Student: What is the target, and where does the binder sit?

Tutor: It is a GIY-YIG domain-containing protein from Gammaproteobacteria. An 88-residue helical minibinder is modelled against one of its helices and the neighbouring strand. All structures and outcomes here are computed predictions, untested by experiment.

Student: Here is the target sequence: MANENYWYLYIIETDNGNLYTGITTDVDKRFQQHCDIHLGKVGARGAKYFRTQAPKRIVHIESYENRSLALKREHSVKKMTKAQKMTLIEPVTH

And the starting binder, our first reference: SELEELAREFLRRFLRELEKAESEEEVYRLADRIAEEYRRRSRELARRLGVRTQRSILFAASVSAAFFTGRREAVKRLLEELERRARQ

Co-folded model of the target and the binder:
Amino acid sequence: MANENYWYLYIIETDNGNLYTGITTDVDKRFQQHCDIHLGKVGARGAKYFRTQAPKRIVHIESYENRSLALKREHSVKKMTKAQKMTLIEPVTH
Amino acid sequence: SELEELAREFLRRFLRELEKAESEEEVYRLADRIAEEYRRRSRELARRLGVRTQRSILFAASVSAAFFTGRREAVKRLLEELERRARQ
């Protein structure tokens, strides 16, 4: 049985506390790409945003059965304010 | 959980091997190798346990993200948190 071809919406927190929203089929690999472009590695494929913003951690994931659904959600989340995005992110308890 | 135990195993292994790394290039190669193996094993374990949920996917991705930053402190903090959770 082939792997399910899910798409993920993700949110990354930067070192400065900013929130970046994206979609991908492989969140781990995409996070590495963002780290690579931030570090200036040759041929890096991360988003240009991360050239100046250091990715710190992944704070939110949503699963979708196809790219169209994930893209629609990405569009919606990108319109949110930071405060609105924080409502999606579960608080960490000690 | 078995997923958390796997994560602790890989976080400890990363910290041990990181002590031997002598250059940034070696750290990057270590991070890439460790994260790839962890991703493979965590996906297989989750599949066998029937626990591929949004929470387990976020957990595995978060552990892998710590390796990719190449930061000792991020890995140490995550390991310490998982060890605390194991004692509760």

How does the binder fare with E24K+T69V?

Tutor: It ranks worse. E24, in the binder's helix 2, has no steady target partner, while T69, in helix 3, rests on target F31. Valine swaps threonine's hydroxyl for a methyl, but the variant cannot be placed reliably, and neither replacement can be singled out.

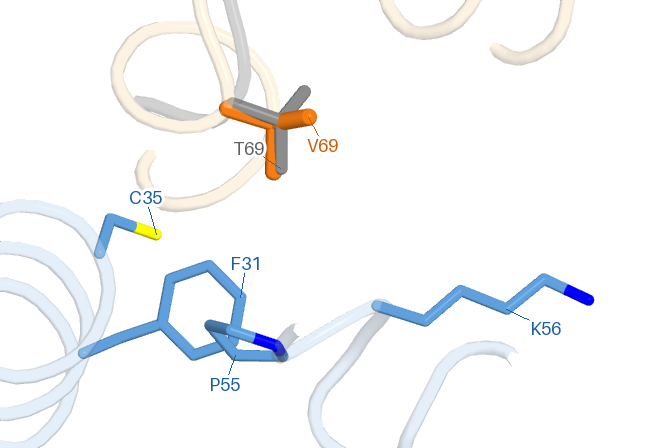
T69V beside target F31, C35, P55 and K56, with the old side chain gray, the new one orange and the target blue. In every panel, a dashed line is a polar contact in that particular model; the description keeps to bonds found in a majority of the models.

Student: What about R29E+R52K?

Tutor: That pair is predicted to be very damaging. R29, in helix 2, has no lasting target contact, and loop residue R52 only grazes target Y8. These sparse contacts do not explain why the pose becomes uncertain.

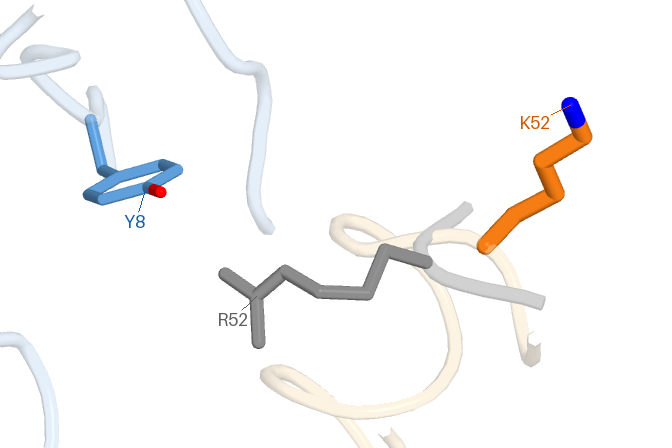
R52K near target Y8.

Student: And R55E+F68D?

Tutor: This trial ranks worse, with no dependable pose. In the reference's helix 3, R55 forms a salt bridge with target E90, and F68 lies against target F31, Q32 and C35. Charge repulsion at the first position or a partly buried carboxylate at the second could be responsible.

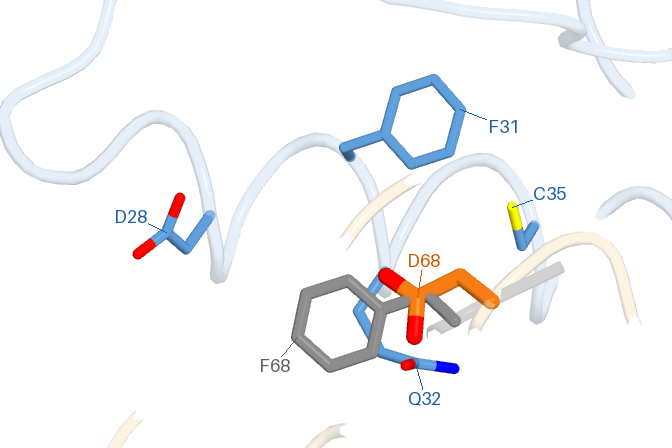
F68D with target D28, F31, Q32 and C35.

Student: What does R39E do alone?

Tutor: It ranks far worse. R39 reaches from helix 2 to pair with target D28. Glutamate would turn that attraction into repulsion, which may be why no clear pose emerges.

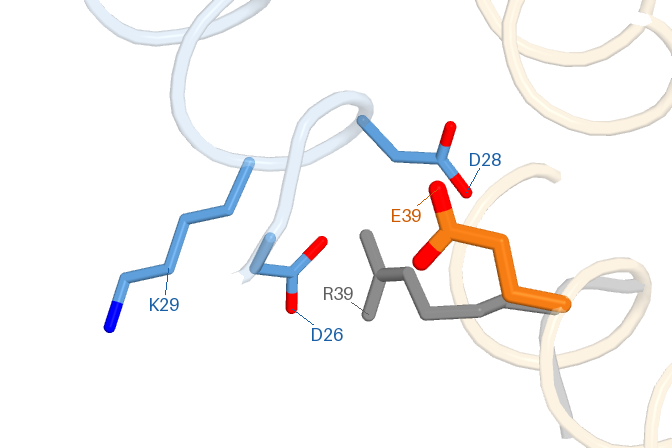
R39E laid onto the earlier pose, near target D26, D28 and K29.

Student: How about L58W?

Tutor: The replacement is predicted to be damaging. L58, in helix 3, nestles against target I58 and I61, a hydrophobic patch on the strand. Tryptophan may be too bulky there, though its placement is uncertain.

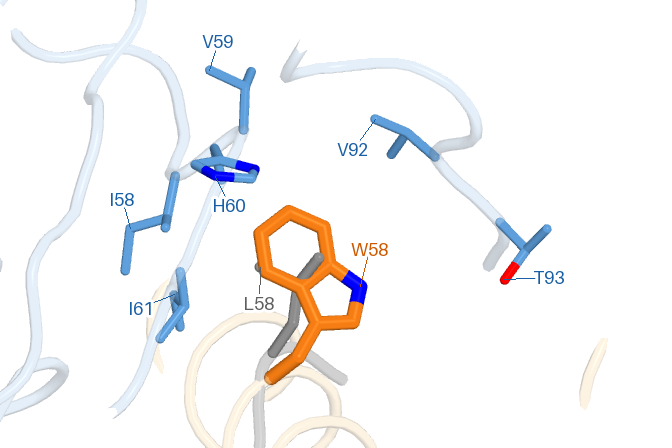
L58W with target I58, V59, H60 and I61.

Student: And R43H+S64R?

Tutor: The design ranks worse and lacks a convincing pose. R43 has no steady partner, but S64 hydrogen-bonds to target D28. Arginine complements that charge, yet may not fit where serine does.

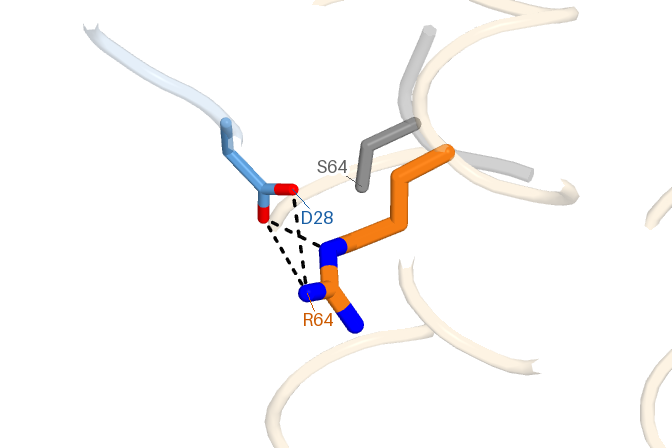
S64R beside target D28.

Student: What happens with S56A+F68S?

Tutor: It ranks better and becomes the reference. Position 56 makes no steady target contact either way. S68 gives up the ring's contact with target C35, but still touches F31 and Q32, and hydrogen-bonds to the latter. Elsewhere, binder R43 pairs with target D28, and binder D32 with target K41, despite nearing the target's negative D36. R55 loses its bridge to target E90. The interface seems to resettle, and the credit cannot be divided.

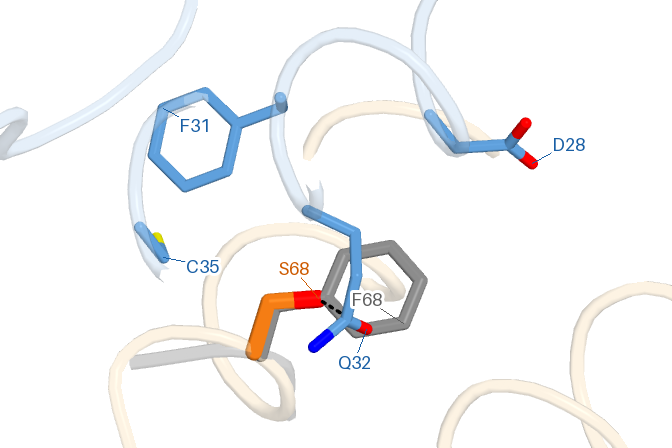
F68S with target D28, F31, Q32 and C35.

Student: From there, what about L58A+S62G?

Tutor: That ranks far worse, leaving the pose unresolved. Alanine removes most of the side chain that meets target I58 and I61. S62 only brushes target I58, but glycine could loosen helix 3.

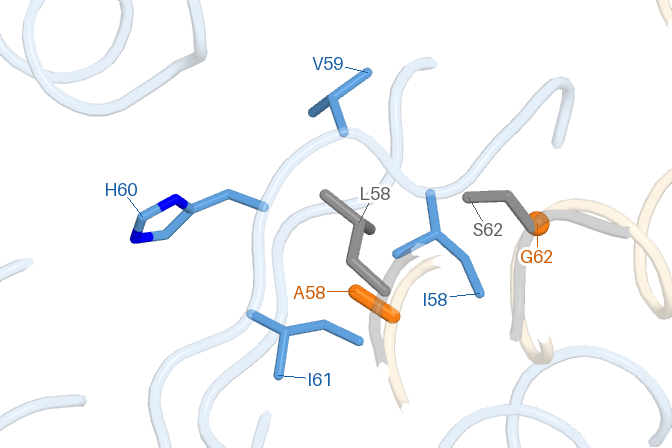
L58A+S62G laid onto the earlier pose, along target I58, V59, H60 and I61.

Student: And R72M?

Tutor: It is predicted to be highly damaging. R72, in helix 3, holds no steady target contact and the variant has no reliable placement, so the contacts offer no explanation.

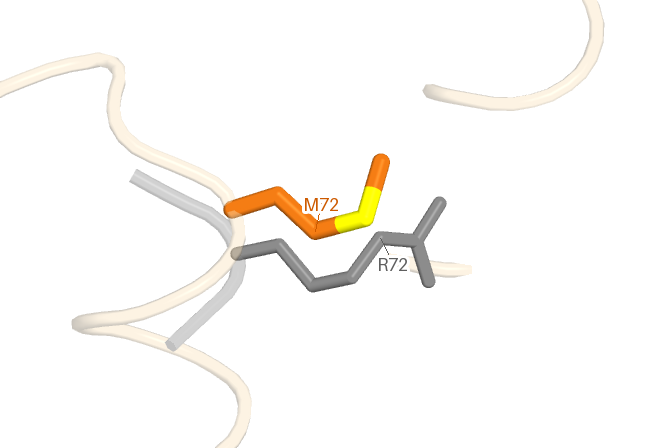
R72M, with no target residue close enough to draw.

Student: What does S42K do?

Tutor: It is predicted to be advantageous and is carried forward. Serine has no steady partner, whereas the longer, positive lysine reaches from helix 2 to form a salt bridge with target D28. Binder R43 loses its bridges to target D26 and D28, so K42 appears to take over. Binder Q54 also gains a hydrogen bond to the backbone of target I61, and binder L58 meets target H60.

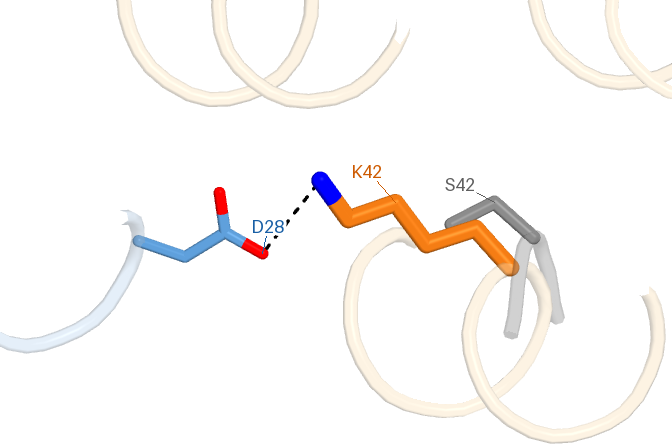
S42K beside target D28.

Student: How does R39M+A65F compare?

Tutor: It ranks far worse, with no trustworthy pose. Methionine removes R39's positive charge beside target D28. A65 tucks against target F31 and I58, where phenylalanine probably lacks room. Either could matter.

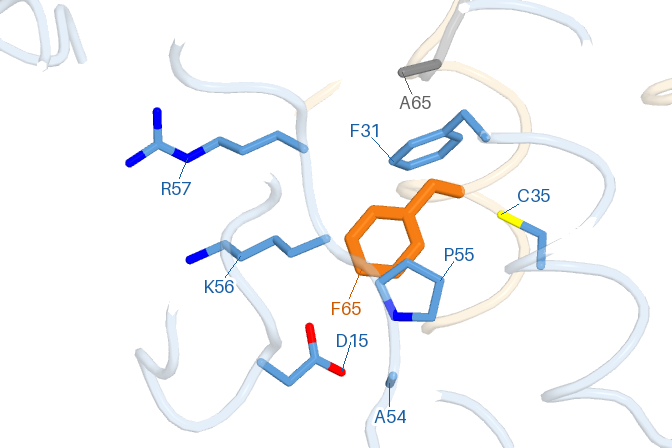
A65F laid onto the earlier pose, near target F31, C35, K56 and R57.

Student: And Q54S+A65G?

Tutor: This too ranks far worse, and its pose is uncertain. Serine may be too short to keep Q54's bond to the backbone of target I61. Glycine removes the methyl facing target F31 and I58 and may weaken the helix.

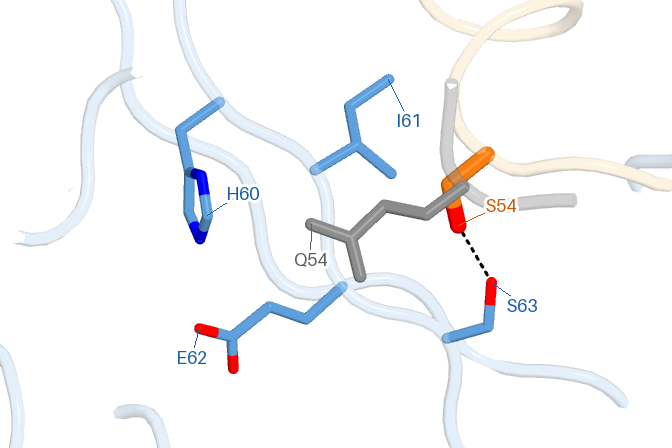
Q54S with target H60, I61, E62 and S63.

Student: What about S68R?

Tutor: The predicted damage is large. Yet arginine, like serine, touches target F31 and Q32 and hydrogen-bonds to Q32, while binder R39 even gains salt bridges to target D26 and D28. The contacts do not account for this result.

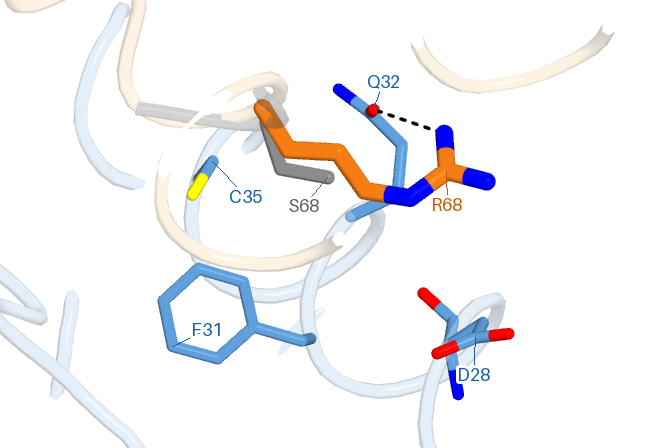
S68R with target D28, F31, Q32 and C35.

Student: And D32Y?

Tutor: It ranks better, giving a new reference. D32, in helix 2, pairs with target K41 but sits near the like charge of target D36. Neutral tyrosine rests on target Q32 instead, plausibly relieving that repulsion. Binder Y28 now hydrogen-bonds to target D36, and binder E25 picks up the bridge to target K41.

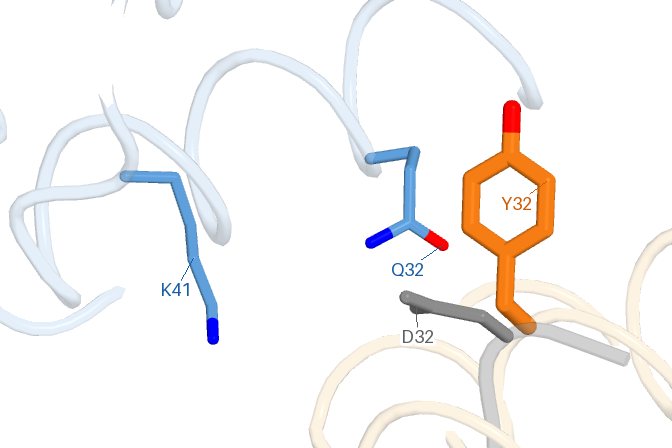
D32Y near target Q32 and K41.

Student: How does A61E fare?

Tutor: It is predicted to be tolerated, ranking about the same, so the reference keeps alanine. A61, in helix 3, only skims target V27, D28, I58 and I61. Glutamate sits more fully against target V27, D28 and I61 and hydrogen-bonds to the backbone of D28, while binder R39 gains a salt bridge to that residue. But the new carboxylate also lies near D28's negative charge, so the gains and the repulsion may cancel.

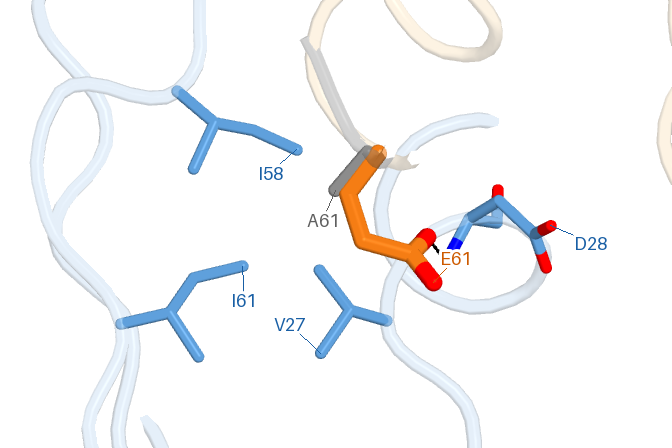
A61E with target V27, D28, I58 and I61.

Student: What comes of R72M+L78K?

Tutor: The pair is predicted to be advantageous, and both stay. Where arginine has no steady contact, M72 lays its flexible hydrophobic chain against target C35, H38 and L39. Position 78 remains without a target partner. Binder R39 gains a hydrogen bond to target Q32, while the recent links from binder E25 to target K41 and from binder Y28 to target D36 disappear. R72M alone ranks far worse against an earlier reference, so its value seems to depend on L78K, the intervening S42K and D32Y, or some combination.

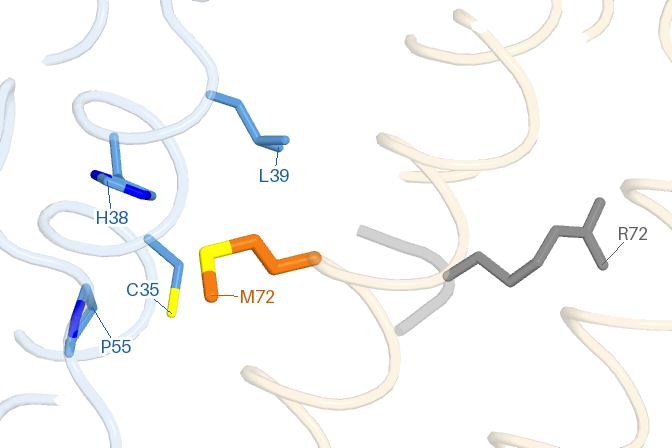
R72M with target C35, H38, L39 and P55, the old binder laid onto the new pose.

Student: Which design is the best overall?

Tutor: The current reference, carrying D32Y+S42K+S56A+F68S+R72M+L78K. It ranks far better than the start, and its interface is predicted with confidence.

Its sequence is: SELEELAREFLRRFLRELEKAESEEEVYRLAYRIAEEYRRRKRELARRLGVRTQRAILFAASVSAAFSTGRMEAVKRKLEELERRARQ

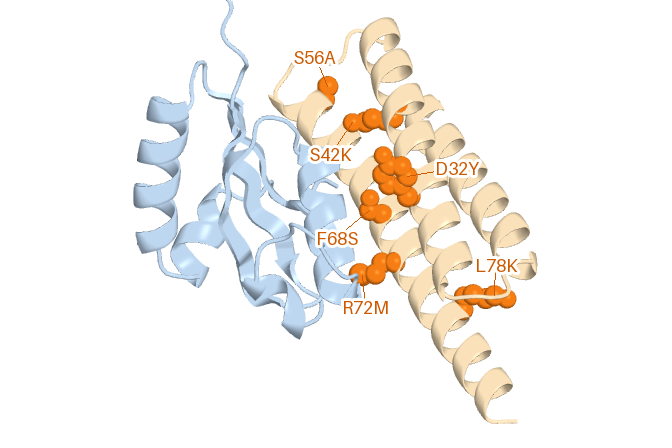
The whole final complex, with the target pale blue, the binder pale orange and the side chains that differ from the start as orange spheres.

Student: So what does this target want from a binder?

Tutor: The predictions favor a closely fitted helix 3. Binder I57 and L58 supply aliphatic side chains for the patch around target I58 and I61, while polar Q54 and S62 hydrogen-bond to that strand's backbone. Small side chains at binder 65, 68 and 69 surround target F31. Further along, hydrophobic M72 and V75 cover target L39, though methionine is favored only in the final context, and binder R71 pairs with target D36.

Around target D28, the predictions favor positive charge from binder R39 and K42, plus a small hydrogen-bond donor at binder 64. At binder 32, neutral tyrosine is preferred to an aspartate near target D36.

They argue against glutamate at binder 39, tryptophan at 58 and arginine at 68. Shrinking L58 or Q54, resizing A65, enlarging S64 and placing aspartate at 68 also look risky, although each appears only alongside another replacement.